# Interface mutations in an antibody Fv against a DUF951 domain-containing protein

The target is a DUF951 domain-containing protein from the Terrabacteria group, possibly a single domain of it. Its modelled binding site combines strands bearing arginines and hydrophobic side chains with adjoining cysteine-containing loops.

Target sequence: MRTVQVHLDDRVEMRKPHPCGGRTWRIVRVGADIGMVCETCGRRVLIPRDVFNKRVKRVLPSQDETATGGVS

Starting Fv: VH: QVQLVQSGAEVKKPGASVKVSCKASGYTSTFGAYHWVRQAPGQGLEWMGLINAYTGITNYHQNFKDRVTMTRDTSISTAYMELSRLRSDDTAVYYCARDDVNEDGNHYTAPWGQGTTVTVSS VL: DIVMSQSPSSLSASVGDRVTITCKSSQSIYDELAGINYLAWYQQKPGKSPKLLIYWAYKRLSGVPDRFSGSGSGTDFTLTISSLQPEDFATYYCQQFLSGLTFGQGTKLEIK

The predicted pose of the binder on its target:
């Protein structure tokens, strides 16, 4: 099974949007389970790592990367 | 132990605005939302919307979206709800409620504030 | 909006009775991501704010007496009070918290 590496405060997009209409989550716990908070409604969920690996679409670019916004 | 303390009762005329505050004490969480719910006399509970306590993103119920503004000040752990263009059927008790998690990380919505009575009369 | 329908709207009961209140949602409130039914039950007494009793359909909030129990899944949910006490006479609301908050219309539980 493919493993997706994440760290605390990473932002992720899940393959299926949250029922509130939110699309992005912030990682707040990394361990045997993954804790995520919906950035729209604030909902916290704790899911098994294998569920996370199957359901995550991508890890989003860092806020610092977008904030520095370098013209390349 | 988290407590939510709301601002005091308000009497307003039709057409005015009201801003209710909700101060969270004993709360250090970086997740969840403040919810605003009102209850007209003798009626049930009506959800008005939420503000994400961490991101400040709002999600308003469509019945209020044109008249409500929700804000928060993270430095003093306080949420605000402002309702404009008041009319007599806005007379209600306005509650704030906050999301929390139990020891297992399970999400639920408690506590609730004590309520703020807003009376709109000519 | 997810509509929550409670039954009955009111009932009269005596101390010691077992009562059951039902709640139906207009669509499933089961969240596949979390594996949870986002259903809560609240108690409200006149002049007081609502108090959370049950969340996740079955989980009692710390300090809630074990005579309160919740069950159900998907769209059909039940609150049971196994032996009514004098302090249990109140209005009870079910609530979904999957997408926003939506409340049932309430069930007024009165002393006989």
């Amino acid at each position: 099974m493919r493993t997706v590496q994440v760290h605390l405060d990473d932002r992720v997009e899940m393959r299926k949007p949250h029922p509130c209409g939110g699309r992005t989550w912030r990682i707040v716990r990394v361990g045997a389970d993954i804790g995520m908070v919906c950035e729209t409604c604030g909902r916290r969920v704790l899911i098994p790592r294998d569920v996370f690996n199957k359901r995550v679409k991508r890890v989003l670019p860092s806020q610092d990367e977008t904030a520095t916004g370098g013209v390349s | 132990q988290v407590q939510l303390v709301q601002s005091g009762a308000e009497v307003k005329k039709p057409g005015a605005s009201v801003k209710v505050s909700c101060k969270a004490s004993g709360y250090t969480s970086t997740f969840g939302a403040y919810h605003w719910v009102r209850q007209a006399p003798g009626q049930g509970l009506e959800w008005m919307g939420l503000i994400n306590a961490y991101t400040g993103i709002t999600n308003y119920h469509q019945n209020f979206k044109d008249r409500v503004t929700m804000t928060r000040d993270t430095s003093i752990s306080t949420a605000y709800m402002e309702l404009s263009r008041l009319r007599s059927d806005d007379t209600a008790v306005y509650y704030c409620a906050r999301d929390d998690v139990n020891e297992d990380g399970n999400h639920y919505t408690a506590p609730w504030g004590q309520g703020t009575t807003v009376t709109v009369s000519s | 909006d997810i509509v929550m329908s409670q039954s009955p709207s009111s009932l009269s009961a005596s101390v010691g009775d077992r009562v059951t209140i039902t709640c139906k949602s207009s669509q499933s409130i089961y969240d596949e991501l979390a594996g949870i039914n986002y259903l809560a039950w609240y108690q409200q007494k006149p002049g007081k704010s609502p108090k959370l009793l049950i969340y996740w359909a079955y989980k009692r909030l710390s300090g809630v007496p074990d005579r309160f129990s919740g069950s159900g899944s998907g769209t059909d949910f039940t609150l049971t009070i196994s032996s009514l006490q004098p302090e249990d006479f109140a209005t009870y609301y079910c609530q979904q918290f999957l997408s926003g908050l939506t409340f049932g219309q309430g069930t007024k539980l009165e002393i006989k």

All structures and binding outcomes described here come from computation, not from experiment. The prefixes H: and L: mark the antibody's heavy and light chains, and unprefixed residues belong to the target. Numbering is sequential along each chain.

Initially, CDR-H1 and CDR-H2 lie against Arg26 and the segment from Val37 to Arg44, while CDR-H3 meets Arg43 and Arg44. The light chain covers Pro19, Trp25, Arg43, Val45 and Ile47. Each variant is built on and compared with the parent, the best design so far.

## 1. L:D31Y

L:D31Y, in CDR-L1, is expected to enhance affinity. The aspartate only grazes His18, whereas tyrosine rests against both His18 and Pro19, suggesting that these rings suit a broad aromatic face better than a short carboxylate. Elsewhere, H:Asp99 gains a salt bridge with Arg43, although L:Tyr38 loses its packing there. This variant becomes the parent.

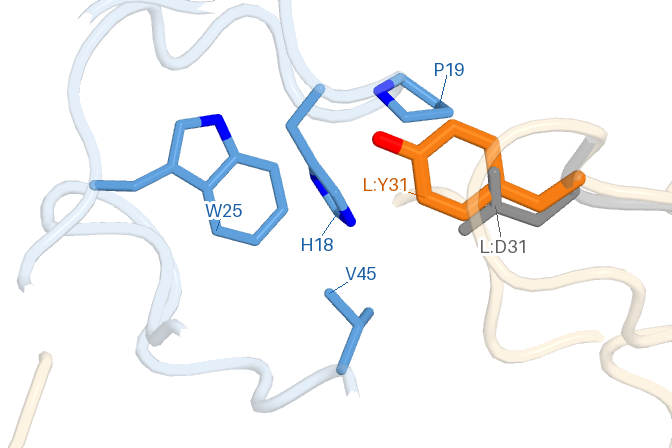
L:D31Y, with the old side chain in gray, the new one in orange, and target residues His18, Pro19, Trp25 and Val45 in blue. The close-ups each come from a single predicted structure, whose polar contacts are dashed; only those that persist from model to model count as bonds in the text.

## 2. H:T55H and L:Y31S

Combining H:T55H with L:Y31S gives a large predicted loss. In the parent, H:Thr55 of CDR-H2 lies against Glu39 and hydrogen-bonds to its backbone, while L:Tyr31 covers His18 and Pro19. Histidine may not reproduce that bond, and serine lacks a ring, but the variant cannot be placed reliably enough to confirm either explanation.

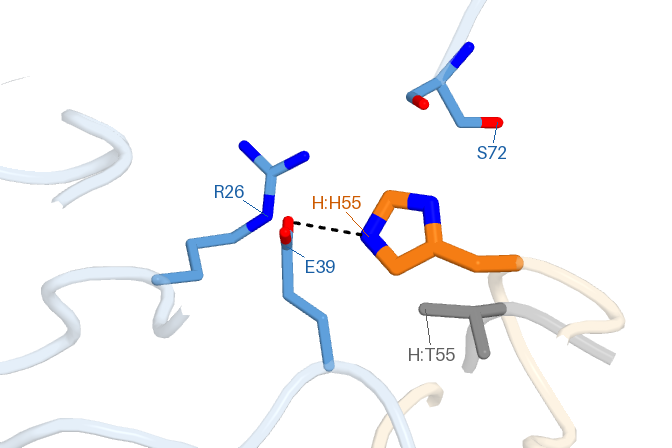
H:T55H beside Arg26, Glu39 and Ser72.

## 3. H:N106L and L:Y31L

With H:N106L and L:Y31L, the modelled interaction gets much weaker. H:Asn106 of CDR-H3 merely skims Arg44, Val45 and Leu46, so removing the aromatic ring from His18 and Pro19 seems the likelier cause. The mutations are not separated, however, and no trustworthy arrangement of the complex emerges.

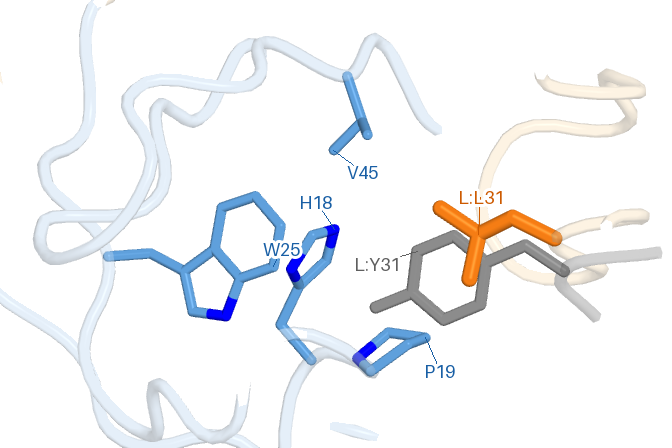
L:Y31L with His18, Pro19, Trp25 and Val45.

## 4. H:G32D and H:I57Y

The pairing of H:G32D in CDR-H1 and H:I57Y in CDR-H2 is computed to be unfavorable. H:Gly32 shares a backbone hydrogen bond with Gly42, whereas aspartate finds no lasting partner. H:Tyr57 leans on Thr40 as isoleucine does. A charged side chain may fit poorly where the backbones approach closely, though either mutation could be responsible.

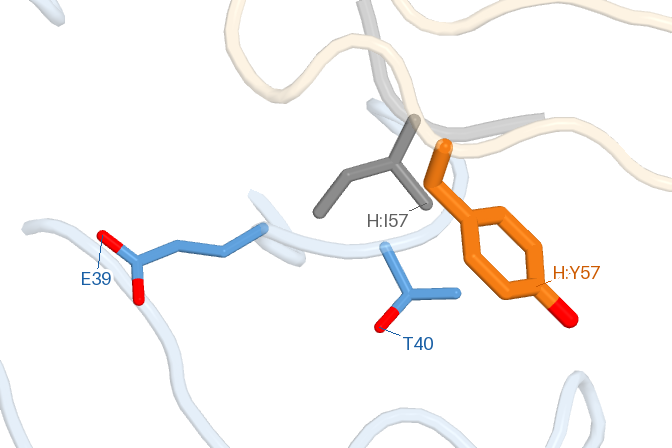
H:I57Y next to Glu39 and Thr40.

## 5. H:H107Q and L:F97Y

Together, H:H107Q in CDR-H3 and L:F97Y in CDR-L3 give a predicted gain. Glutamine preserves histidine's contacts with Arg43 and the Arg44 backbone, adding packing against Arg44 and a hydrogen bond to the Gly42 backbone. L:Tyr97 engages Arg43 just as phenylalanine does, so the flexible amide is a plausible but unisolated cause.

H:Val101 and L:Tyr38 also gain packing on Arg44 and Arg43, respectively, while H:Gly32 loses its bond to Gly42. Both mutations are carried forward.

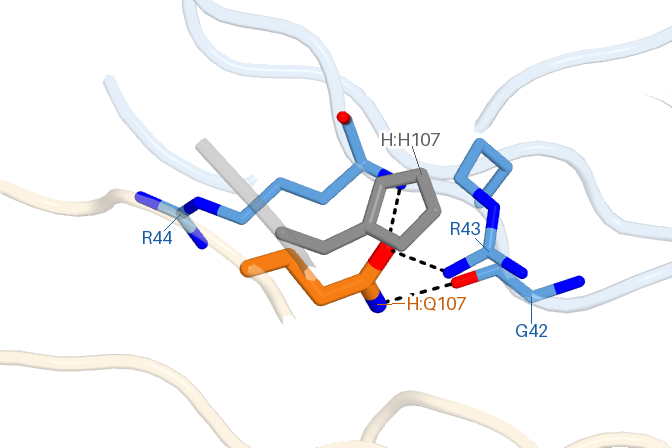
H:H107Q alongside Gly42, Arg43 and Arg44.

## 6. L:Y31P

L:Y31P is expected to reduce affinity sharply. The parent's tyrosine spans His18, Pro19 and Val45, but proline holds no stable contact. Nearby, L:Leu33 loses Met14 and Ile47, and L:Ala34 loses Val45. Besides removing the aromatic surface, proline probably distorts CDR-L1 by constraining its backbone.

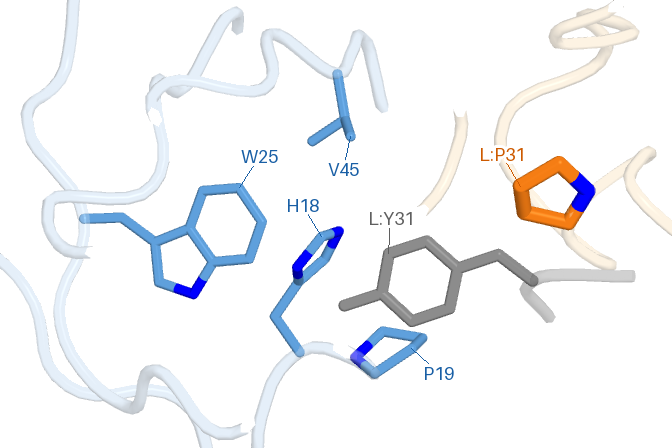
L:Y31P near His18, Pro19, Trp25 and Val45.

## 7. H:A33M

A large predicted loss follows H:A33M in CDR-H1. Alanine sits just within reach of Cys41, while methionine lies against Arg43 in a shifted complex. H:Tyr54 gains contacts with Asp9 and Val28, but H:Phe31 leaves Val37, H:Leu50 leaves Cys41, and H:Asn52 loses its bond to Cys38. The original arrangement apparently lacks room for the longer side chain.

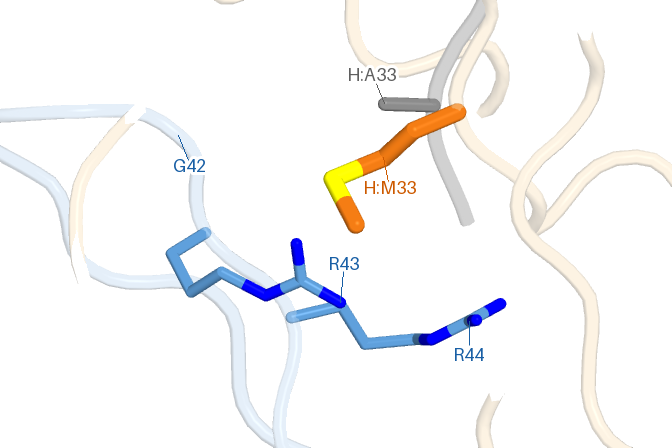
H:A33M with Gly42, Arg43 and Arg44, the parent superimposed on the new pose.

## 8. H:Y54A and L:Y38D

The modelled interaction gets weaker with H:Y54A in CDR-H2 and L:Y38D in CDR-L1. Alanine gives up tyrosine's packing against Arg26. L:Asp38 replaces packing on Arg43 with a salt bridge, but H:Asp99 loses its own bridge to that arginine, and CDR-H3 loses hydrogen bonds to Gly42 and Arg44. The new charge pair may simply displace an existing one.

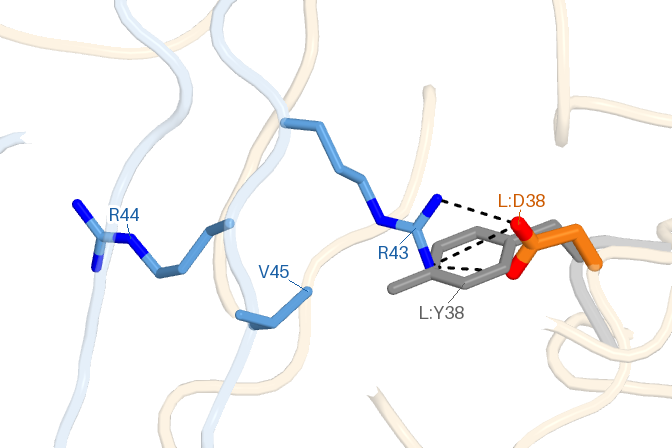
L:Y38D beside Arg43, Arg44 and Val45.

## 9. L:Y31N and L:L98D

L:Y31N with L:L98D is computed to be strongly unfavorable. Asparagine only brushes His18 and Pro19 and no longer reaches Val45. In CDR-L3, L:Asp98 still touches Pro19, but offers a charge where leucine offers a nonpolar surface. Poorer coverage of this target loop is a likely cause, and H:Asp99 and H:Gln107 also lose polar contacts with Arg43.

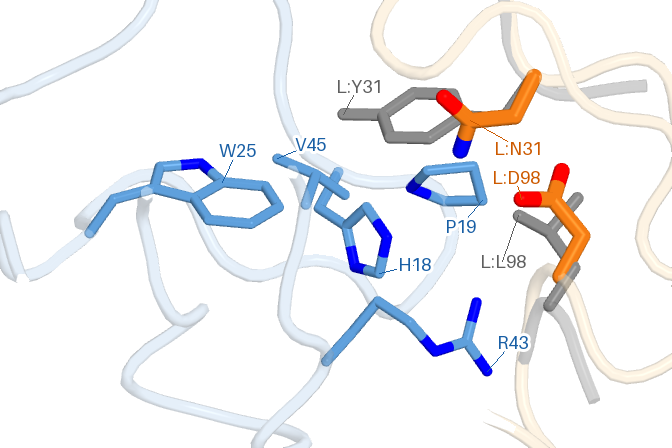
L:Y31N and L:L98D with His18, Pro19, Trp25, Arg43 and Val45.

## 10. H:L50I and L:A34W

Introducing H:L50I and L:A34W is expected to reduce affinity greatly. In the parent, H:Leu50 of CDR-H2 touches Cys41 and L:Ala34 of CDR-L1 nestles against Val45. Tryptophan may be too bulky for the alanine's space, although the variant's placement is too uncertain to show this or exclude an effect of isoleucine.

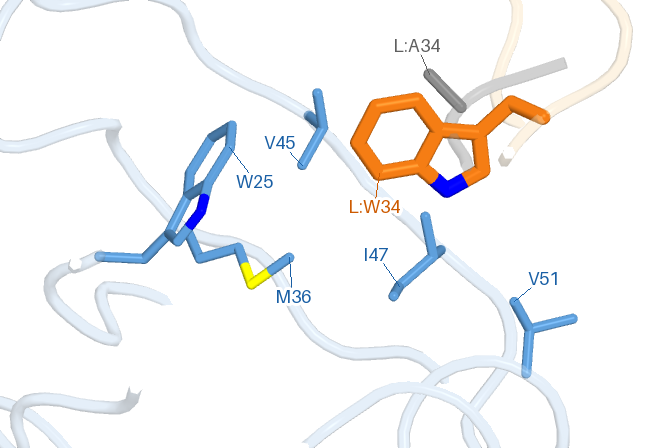
L:A34W among Trp25, Met36, Val45, Ile47 and Val51.

## 11. L:L33Y

For L:L33Y in CDR-L1, the result is a predicted loss. Leucine contacts Met14, Ile47 and Arg55, and tyrosine keeps all but Ile47. A branched aliphatic side chain seems to match this largely hydrophobic patch better than a flat ring with a polar tip.

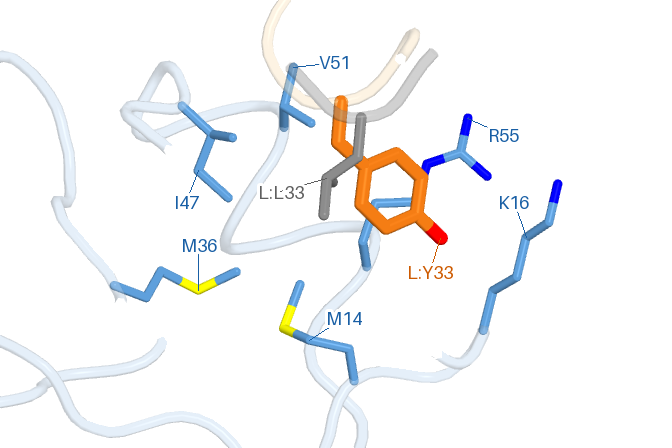
L:L33Y with target residues including Met14, Ile47 and Arg55.

## 12. H:N52L and L:Y31V

H:N52L and L:Y31V together make the modelled interaction far weaker. Leucine's side chain cannot form the hydrogen bonds that H:Asn52 of CDR-H2 makes to the Cys38 and Glu39 backbone. Valine is probably too short to span His18, Pro19 and Val45 as tyrosine does. Both explanations rest on the parent, since the variant has no dependable bound structure.

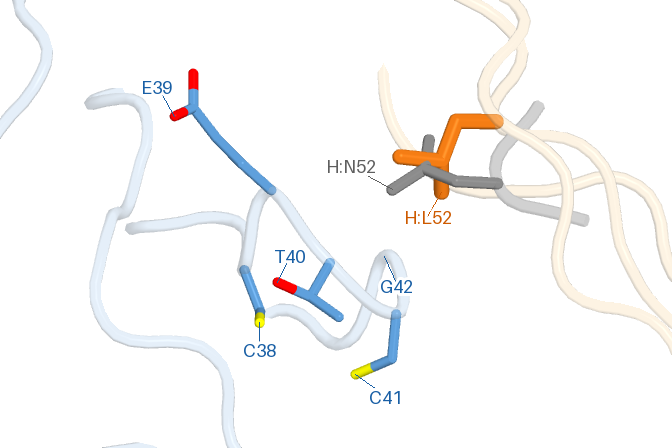
H:N52L beside the segment from Cys38 to Gly42.

## 13. H:L50T and H:Y54W

Predicted affinity is essentially unchanged by H:L50T and H:Y54W, both in CDR-H2. Threonine retains little of leucine's contact with Cys41, while tryptophan keeps tyrosine's packing on Arg26 and extends to Val37 and Glu39. The effects may cancel, or each may be small. The parent is retained.

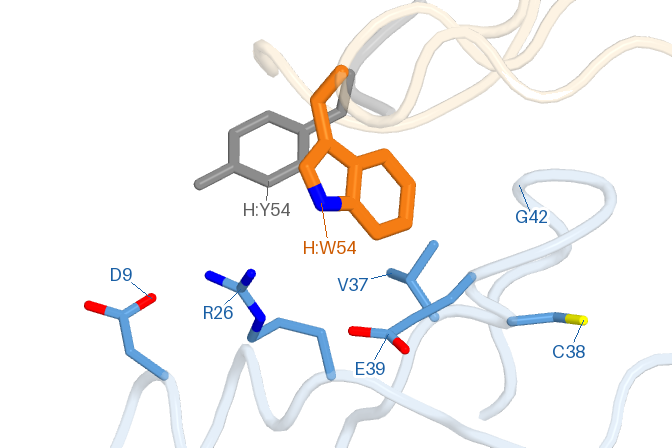
H:Y54W with target residues including Arg26, Val37 and Glu39.

## 14. H:N52R and H:Q107E

The variant carrying H:N52R and H:Q107E shows a large predicted loss. Arginine exchanges asparagine's bonds to Cys38 and Glu39 for a bond to the Gly42 backbone, and brings positive charge close to Arg44. Glutamate forms a salt bridge with Arg43 but, unlike glutamine, makes no hydrogen bonds to the Gly42 and Arg44 backbone.

The antibody shifts, pulling H:Leu50 off Cys41 and H:Tyr54 off Arg26. Repulsion and lost backbone recognition may both contribute.

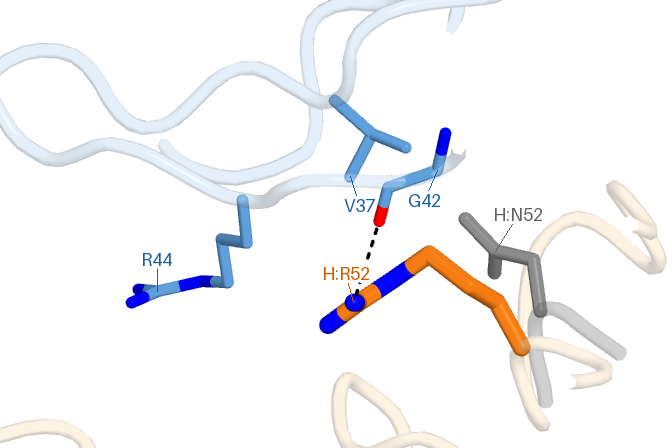
H:N52R with Val37, Gly42 and Arg44, the parent superimposed on the new pose.

## 15. H:Q107H and L:Y38D

H:Q107H combined with L:Y38D is expected to reduce affinity. Histidine keeps the bond to the Arg44 backbone but lacks glutamine's bonds to Gly42 and Arg43. As in variant 8, L:Asp38 trades packing for a salt bridge with Arg43, while H:Asp99 loses its own. This recurrence suggests competition between the aspartates, though L:Y38D is not examined alone.

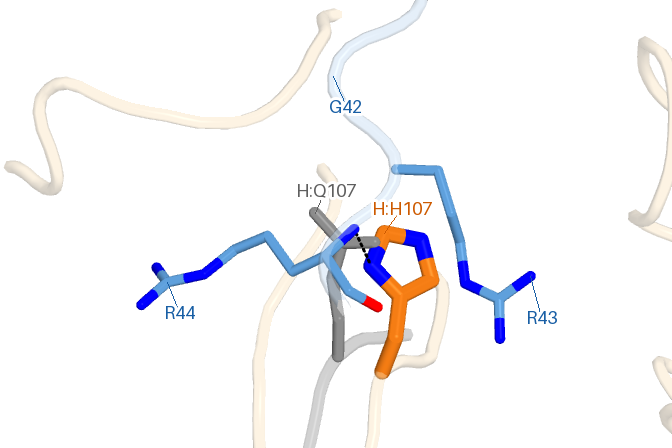
H:Q107H next to Gly42, Arg43 and Arg44.

## 16. H:G105L and L:Y97F

H:G105L in CDR-H3, paired with L:Y97F, is computed to be favorable. Glycine's backbone hydrogen bond to Arg44 gives way to leucine packing on that residue, while H:Val101 loses its contact there. L:Phe97 keeps tyrosine's packing and backbone bond with Arg43, suggesting that the hydroxyl is dispensable. Leucine may cover the aliphatic stem of Arg44 more effectively, but its contribution is not isolated. Both mutations are kept.

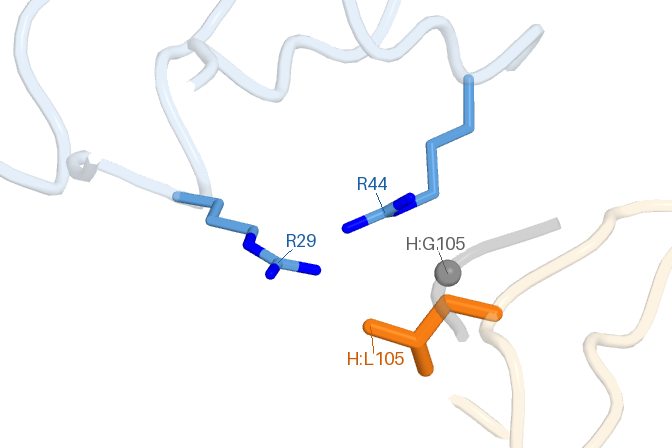
H:G105L beside Arg29 and Arg44.

## The best design

Variant 16 ranks highest, with a much stronger modelled interaction than the starting Fv and a confidently predicted interface. Its net mutations are L:D31Y, H:G105L and H:H107Q, with L:Phe97 restored.

Final Fv: VH: QVQLVQSGAEVKKPGASVKVSCKASGYTSTFGAYHWVRQAPGQGLEWMGLINAYTGITNYHQNFKDRVTMTRDTSISTAYMELSRLRSDDTAVYYCARDDVNEDLNQYTAPWGQGTTVTVSS VL: DIVMSQSPSSLSASVGDRVTITCKSSQSIYYELAGINYLAWYQQKPGKSPKLLIYWAYKRLSGVPDRFSGSGSGTDFTLTISSLQPEDFATYYCQQFLSGLTFGQGTKLEIK

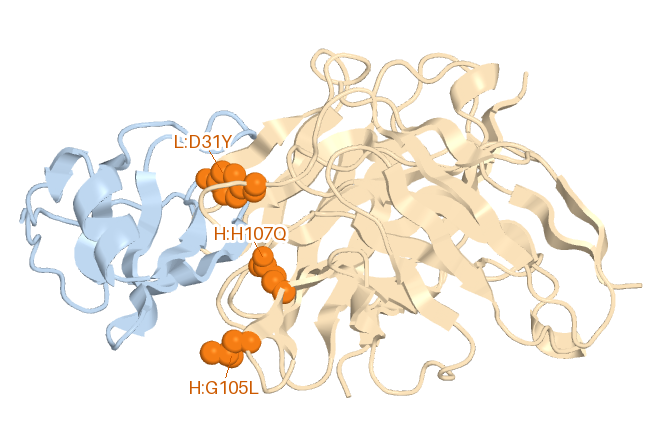
The final complex, with the target in pale blue, the antibody in pale orange, and side chains that differ from the start as orange spheres.

## What this target wants from a binder

In the light chain, the predictions favor an aromatic residue, L:Tyr31, over His18, Pro19 and Val45, and an aliphatic one, L:Leu33, against Met14 and Ile47. Single mutations support both preferences. Paired mutations also suggest keeping L:Ala34 small and L:Leu98 nonpolar.

Around Arg43 and Arg44, the favored design combines packing from L:Tyr38, L:Phe97 and H:Leu105 with a salt bridge from H:Asp99. The neutral amides of H:Asn52 and H:Gln107 hydrogen-bond to the target backbone between Cys38 and Arg44. H:Tyr54 covers Arg26, where tryptophan also appears tolerated.

The predictions disfavor proline in place of L:Tyr31 and a long side chain in place of H:Ala33. Less directly, they argue against other nonaromatic replacements for L:Tyr31, an extra carboxylate competing for Arg43, positive charge near Arg44, and replacing the amides that recognize the target's backbone.